Interviewer: The target is an NlpC/P60 family protein from Blattabacterium: MEYKKKYERIFFRKKRNHSYNKKNSFHNSIIEKAKDYMYTPYKYGGNTKNGIDCSAFIKKIFASHKISLPRITSNQAKKGYFVPKKSIEKGDLLFFATGASKRKINHVGMVIHVDTHNIFFIHASTSNGVTISPFYQKYWNNRFITARRILYSS

The starting nanobody, numbered sequentially, is: QVKLEESGGGLVQAGGSLRLSCAASERLSSLSITAWFRQAPGAEREFVAVIIWIGGITYYADSVKGRFTISRDNAKVTVYLQMNNLKREDTAVYFCAVVNYDAYSDGPPGPVYWGQGTQVTVSS

Predicted starting complex, target first:
């Protein structure tokens, strides 16, 4: 009994660490791809480094890792599974309502950093192009609608 | 309006080092984000490194990882880029860029402020 429980604990720890390392490597690779677009100008309907919109940016960086996402922001918000705000992790998608309608999702970003007090995300902003923004800054936090975790293959 | 002044550029032999500075005209908030970019003649501007002031969180382009270090001063005025083991392909005009966030503002995020650039030339 005692030896079996100890052995199972060691096995689960090793399996957990292996899966955790794969997940982090994948998220780090997507995040590195996203950084290649830093300060790319915003362009509604755009999908290149000469001008890109929020959902095209997210679609393009996930496509570089063979994950197909819809082109339209509100359809992206239906992919993967719901993530409670307190459970947000690196790689999660954050969806916002930045327009006149406070309930119409029209903006998306990807989380690049989470710690005890801070969440930072990368997105194609209308004012600054592709940039990093703090989630808990009043403007972004007040406009947050939902978070999604996209399923990916190992 | 934040004004940025880059300094520390110049001519250096391959394998050498330079330290770039980006001095802001005013103290930056703890939420501010400072990045370095570079642009070689005829090339697109490319990301080099970024520091998020709160927590000192840094990210690097793969081409400079392990050779370049971005850091900040305690006065939250100056960001540095230490460039070691310089290569010919590092030759470019280097620009710093700042977004200075106010945690309590409900207005749109402020603009990106750019420096004028400083030339780095790596000779053989």
């Amino acid at each position: 009994m005692e030896y079996k429980k100890k052995y199972e604990r060691i096995f689960f720890r090793k399996k957990r660490n292996h899966s955790y390392n794969k997940k982090n490597s994948f998220h780090n690779s997507i995040i590195e791809k996203a950084k290649d677009y830093m300060y790319t100008p915003y362009k509604y309907g755009g999908n290149t480094k000469n001008g890109i919109d929020c959902s095209a940016f997210i679609k393009k960086i996930f496509a570089s890792h063979k994950i197909s996402l819809p082109r339209i922001t509100s359809n992206q918000a239906k992919k993967g599974y719901f993530v409670p705000k307190k459970s947000i992790e690196k790689g999660d998608l954050l969806f916002f309502a930045t327009g006149a309608s406070k309930r119409k999702i029209n903006h998306v970003g990807m989380v690049i950093h989470v710690d005890t007090h801070n969440i930072f995300f990368i997105h194609a902003s209308t004012s600054n192009g592709v940039t990093i923004s703090p989630f808990y800054q009043k403007y972004w936090n007040n406009r947050f609608i939902t978070a999604r975790r996209i399923l990916y293959s190992s | 309006q934040v004004k940025l002044e880059e300094s520390g550029g110049g001519l250096v032999q391959a394998g050498g080092s330079l330290r770039l500075s980006c001095a802001a005209s005013e103290r930056l908030s703890s939420l501010s984000i400072t990045a370095w970019f570079r642009q070689a003649p005829g090339a697109e501007r490319e990301f080099v490194a970024v520091i998020i002031w709160i927590g000192g969180i840094t990210y690097y382009a793969d081409s400079v990882k392990g050779r370049f270090t971005i850091s900040r001063d305690n006065a939250k005025v100056t960001v540095y880029l230490q460039m070691n083991n310089l290569k010919r392909e590092d030759t470019a005009v280097y620009f710093c860029a700042v977004v200075n966030y106010d945690a309590y503002s409900d207005g749109p995020p402020g603009p990106v402020y750019w420096g004028q650039g400083t030339q780095v030339t790596v000779s053989s």

Designer: All structures and binding outcomes here are computed predictions, not measurements.

Interviewer: The first design makes Y59V in the nanobody's CDR2 and A103M in CDR3. Y59 packs against target K35 and I112, hydrogen bonding to the I112 backbone, while A103 pairs backbones with target K138. What happens?

Designer: It is predicted to strengthen binding and becomes the working design. V59 meets target K35 and M38. M103 keeps the backbone bond and reaches target Y136, so added hydrophobic contact may help.

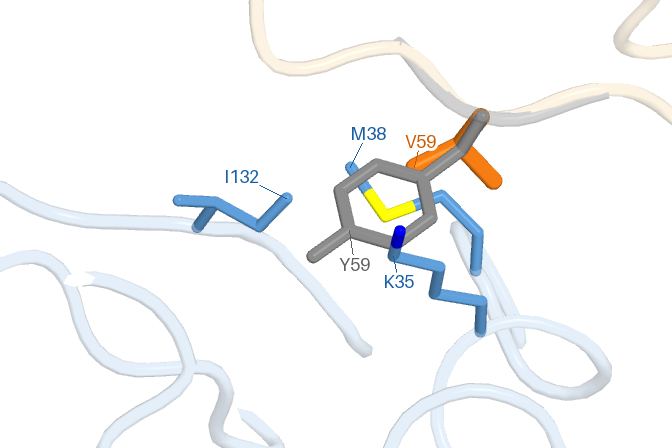
Y59V near target K35, M38 and I132, with the old binder laid onto the new pose (old side chain gray, new orange, target blue). In every panel, a dashed line is a polar contact in that particular model; the description keeps to bonds found in a majority of the models.

Interviewer: What about I52F and D106T? I52 rests on target F120 and I132, and D106 lies against target K138 and forms a salt bridge with R143.

Designer: The pair ranks lower and is dropped. F52 keeps the same partners, while T106 trades the salt bridge for a backbone hydrogen bond to target R143. Either the bulkier ring or the lost charge could be responsible.

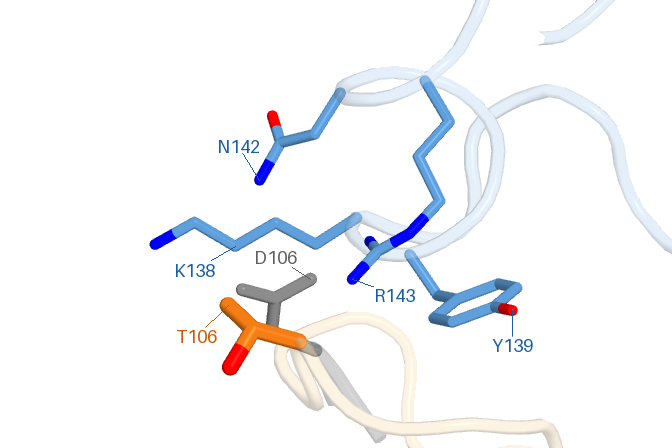
D106T beside target K138, Y139, N142 and R143.

Interviewer: Next come V59I, Y101D, S105N and P108T. V59 contacts target K35 and M38, Y101 covers target P134, S105 pairs backbones with target Y139, and P108 grazes that tyrosine.

Designer: Predicted binding weakens sharply, and no reliable pose emerges. Replacing a ring with a charge against the target's proline may be costly, but the substitutions cannot be separated.

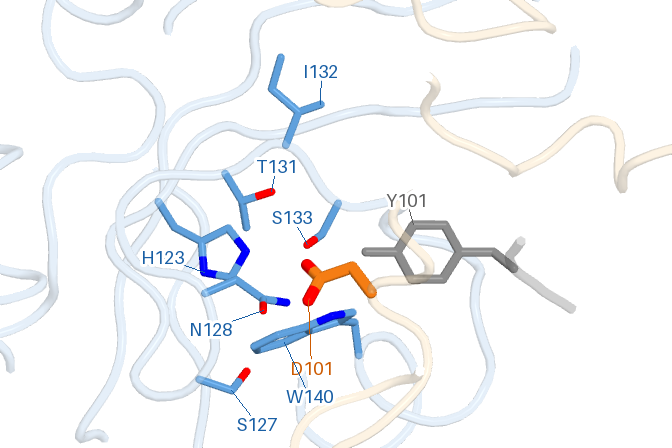
Y101D laid onto the earlier pose, near target I132, S133 and W140.

Interviewer: And I33Y in CDR1, with S105H, D106E and G107I? I33 brushes target Y39 and I132, and G107 brushes target Q137 and Y139. S105 has its backbone bond, D106 its salt bridge.

Designer: This is expected to reduce affinity greatly. E106 preserves the bridge, but H105 loses the bond to target Y139, and Y33 and I107 make only glancing contacts. The extra bulk may displace CDR3.

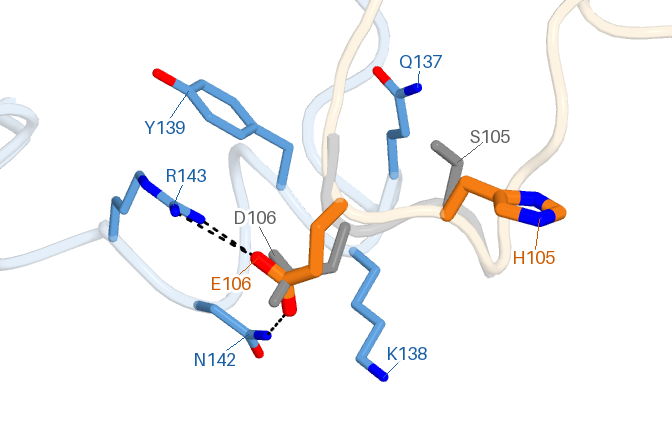
D106E and S105H along target Q137, K138, Y139 and R143.

Interviewer: How do A35G, V50P, G55M and Y104F fare? V50 sits against target M38, while the others lightly touch target Y39, H113 and K138, respectively.

Designer: They rank far lower, with no dependable placement. Proline in a strand, or changes in glycine flexibility, could disturb the nanobody's shape, though that is inference.

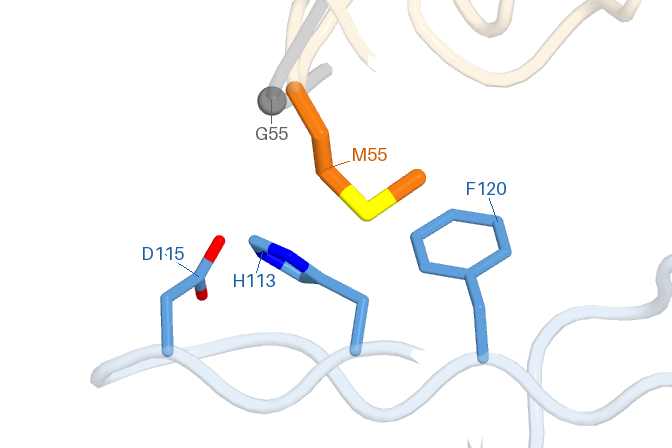
G55M near target H113, D115 and F120.

Interviewer: Consider I52S, Y104F, D106S and G107E. I52 covers target F120 and I132, D106 bridges to target R143, and Y104 and G107 skim the target's Q137 to Y139 stretch.

Designer: That combination is predicted to diminish binding severely, and the pose is uncertain. Serines would give up both hydrophobic coverage and a charge pair, which may contribute.

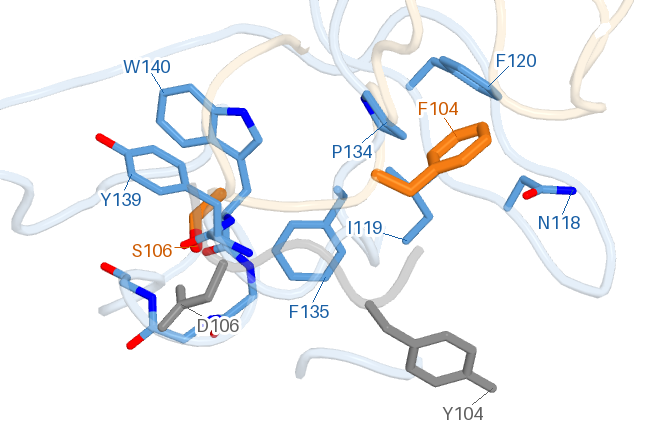
D106S and Y104F laid onto the earlier pose, near target P134, Y139, N142 and R143.

Interviewer: What of I57N, T58I, Y101L and P109V? I57 contacts target I112, H113 and F120, and T58's backbone bonds to target K35. Y101 rests on target P134, and P109 grazes target N128.

Designer: The design ranks much lower and has no trustworthy pose. Polar asparagine seems ill suited to that largely hydrophobic patch, although nothing isolates it.

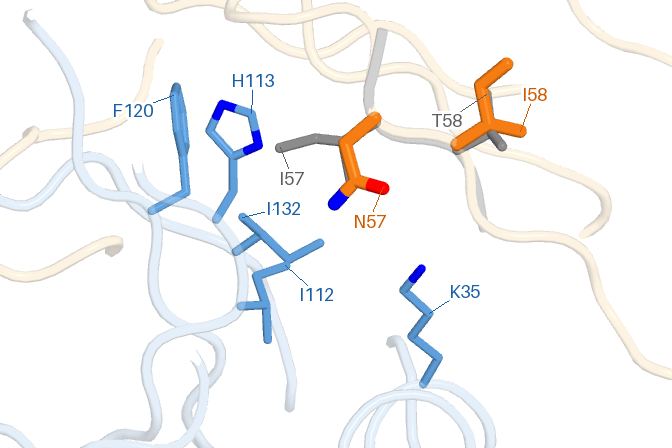
I57N and T58I laid onto the earlier pose, near target K35, I112, H113 and F120.

Interviewer: Now take V99Q, Y101F, D106T and P108S, all in CDR3. V99 has no stable partner, Y101 sits on target P134, D106 bridges to target R143, and P108 brushes target Y139.

Designer: Together they are expected to enhance affinity, giving a new working design. F101 stays on target P134, T106 bonds through its backbone to target R143, and Q99 and S108 touch only lightly. Nanobody A35 and V50 gain packing against target Y39, which may explain the gain. The salt bridge appears dispensable, making I52F the likelier earlier culprit.

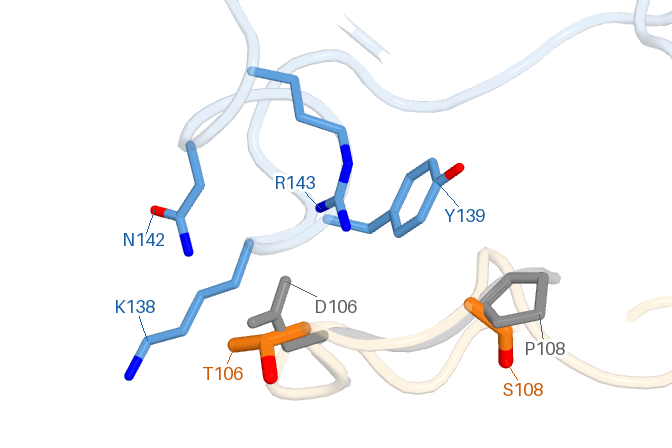
D106T and P108S beside target K138, Y139, N142 and R143.

Interviewer: Then L31Y, F101Y, S108G and G110S? L31 contacts target F120 and F101 target P134. S108 skims target Q137 and Y139, and G110 lacks a steady partner.

Designer: Binding is predicted to weaken. Y31 hydrogen bonds to target N118, and Y101 to the target's I132 backbone. However, nanobody I33 loses its packing on target I132, as do A35 and V50 on target Y39, perhaps outweighing those bonds.

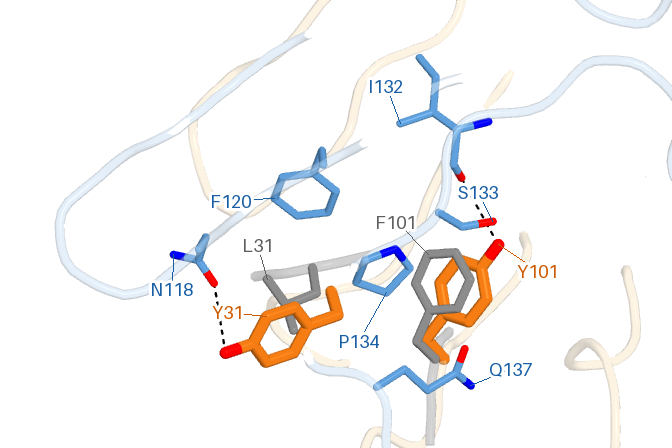
F101Y and L31Y near target N118, F120, I132 and P134.

Interviewer: How about I52T, F101V, G107S and G110L? I52 spans target F120 and I132, F101 covers target P134, G107 grazes target Y139, and G110 has no regular contact.

Designer: This ranks lower. V101 still meets target P134, and S107 and L110 add little. T52 loses target F120, and nanobody M103 slips off target P134 and Q137, so thinner packing is a plausible cause.

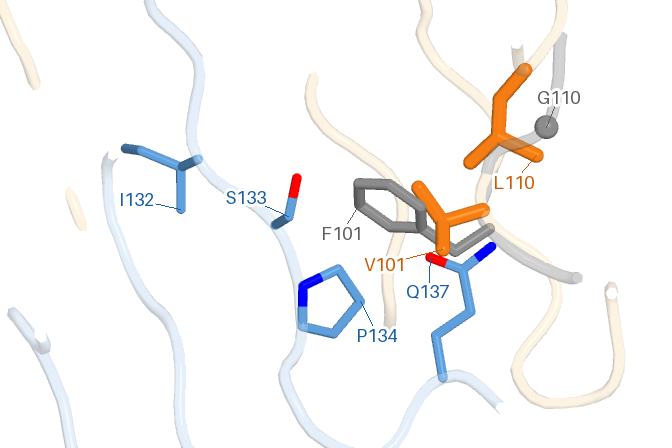
F101V and G110L near target I132, S133, P134 and Q137.

Interviewer: Suppose the substitutions are I33N and F101L, where the old residues lie on target I132 and P134, respectively.

Designer: A large drop in affinity is expected. L101 keeps its partner, but N33 holds none, and nanobody P109 loses target Q137 and Y139. Removing hydrophobic support probably loosens neighboring contacts.

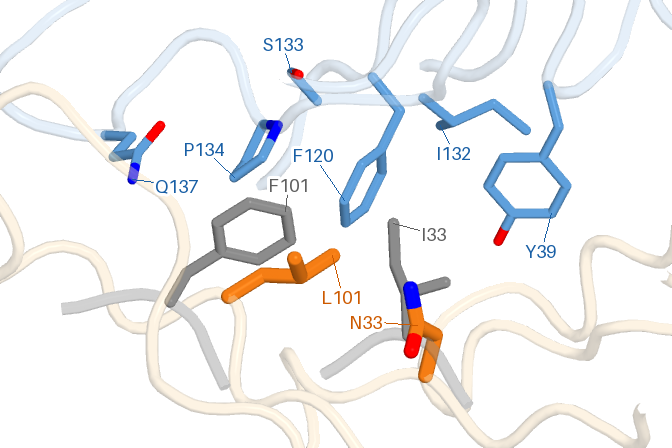
F101L and I33N near target Y39, F120, I132 and P134.

Interviewer: What happens with L31T, S32A, I57F and D102N? L31 touches target F120, S32 has no lasting contact, I57 meets target H113, and D102's backbone bonds to target Q137.

Designer: They are predicted to boost binding, and this becomes the working design. T31 and N102 keep those contacts, and A32 gains none. F57 reaches target I31, K35, I112 and I132, while nanobody T58 regains a backbone bond to target K35. The ring filling a hydrophobic patch is a likely explanation, though it is not tested alone.

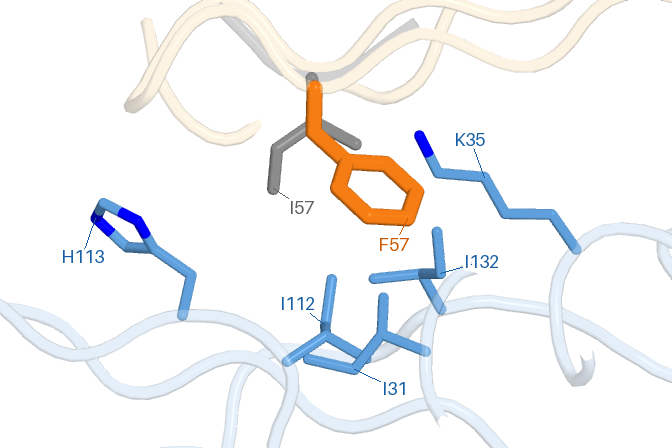
I57F among target I31, K35, I112, H113 and I132.

Interviewer: And Y104R with S105V? Y104 brushes target K138, and S105 pairs backbones with target Y139.

Designer: It ranks about the same, so the working design stands. Both contacts persist, suggesting these particular side chains matter little.

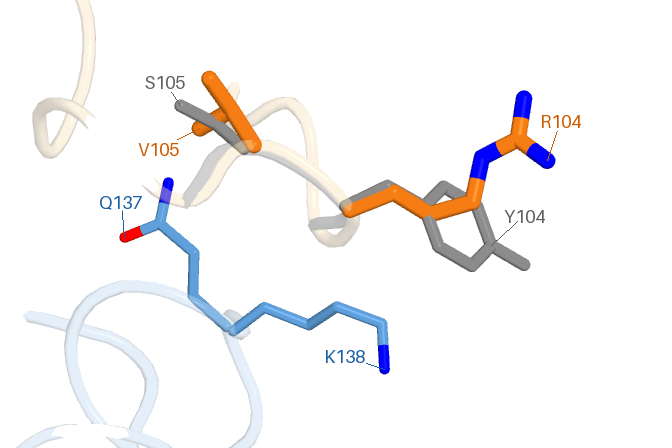
S105V and Y104R beside target Q137 and K138.

Interviewer: Take V59Y, M103E, T106D and G107E. V59 contacts target K35 and M38, and M103 lies across target P134, Y136 and Q137. T106 meets target K138 and R143, while G107 skims target Y139 and R143.

Designer: These are predicted to diminish binding greatly. D106 restores the salt bridge, but E103 retains only its backbone bond to target K138. Y59 shifts from target M38 to I112, and nanobody F57 loses target I31 and K35. Lost packing seems to outweigh the charge pair.

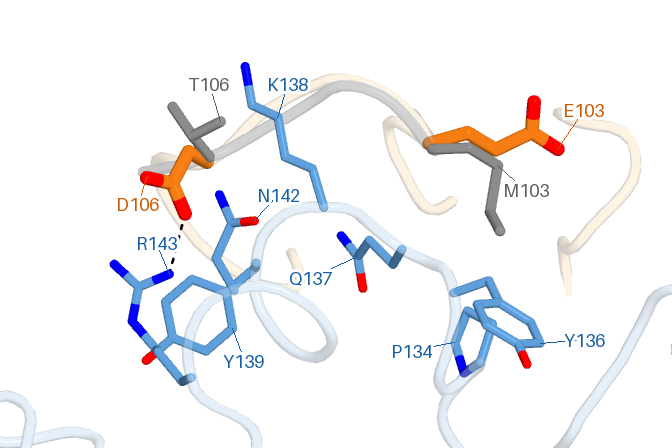
T106D and M103E near target P134, Y136, K138 and R143.

Interviewer: What about T31Y and S108P? T31 rests on target F120, and S108 grazes target Q137 and Y139.

Designer: The pair ranks lower. Y31 bonds to target N118 and P108 presses against target Y139, but nanobody P109 loses its backbone bond to target Q137. Proline may constrain the loop, though tyrosine at 31 also appeared in an earlier setback.

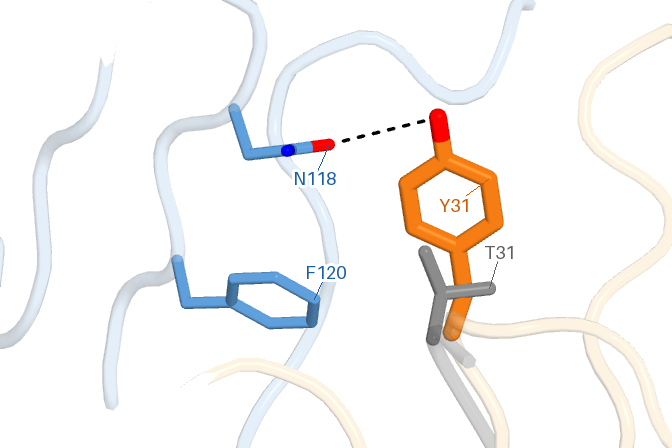
T31Y beside target N118 and F120.

Interviewer: Which design is best overall?

Designer: The one combining L31T, S32A, I57F, Y59V, V99Q, Y101F, D102N, A103M, D106T and P108S. It ranks far higher than the start and has a confidently predicted interface: QVKLEESGGGLVQAGGSLRLSCAASERLSSTAITAWFRQAPGAEREFVAVIIWIGGFTVYADSVKGRFTISRDNAKVTVYLQMNNLKREDTAVYFCAVQNFNMYSTGSPGPVYWGQGTQVTVSS

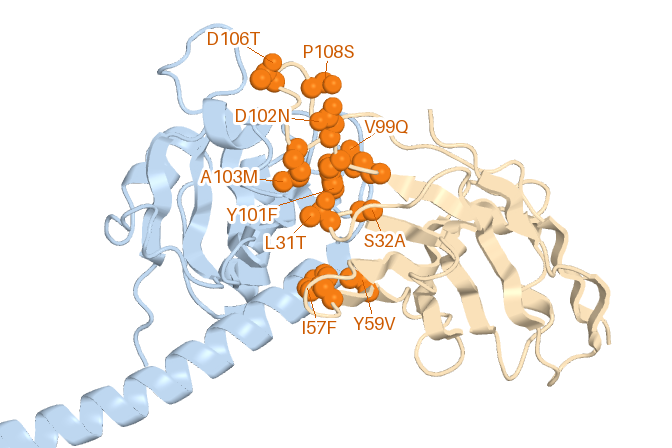
The final complex, with the target pale blue, the binder pale orange and side chains that differ from the start as orange spheres.

Interviewer: So what does this target want from a binder?

Designer: The predictions favor broad hydrophobic packing. Nanobody I33, I52 and I54 cover the target's I132 and F120 region, aromatic F57 fills the patch by target I31 and I112, and F37, F47, V50 and compact V59 surround target M38 and Y39. In CDR3, they favor a ring at 101 and methionine at 103 around target P134, with backbone bonds from 102, 103, 105, 106 and 109 to the target's Q137 to R143 stretch. Position 106 needs no charge, and 104 and 105 tolerate some variation.

Designs rank lower when they make 33, 52, 57 or 103 polar, replace the ring at 101, enlarge 52, put tyrosine at 31 or 33, or replace G107. Those substitutions all come in groups, so individual blame is uncertain, but the predictions repeatedly favor keeping packing over adding a hydrogen bond or salt bridge.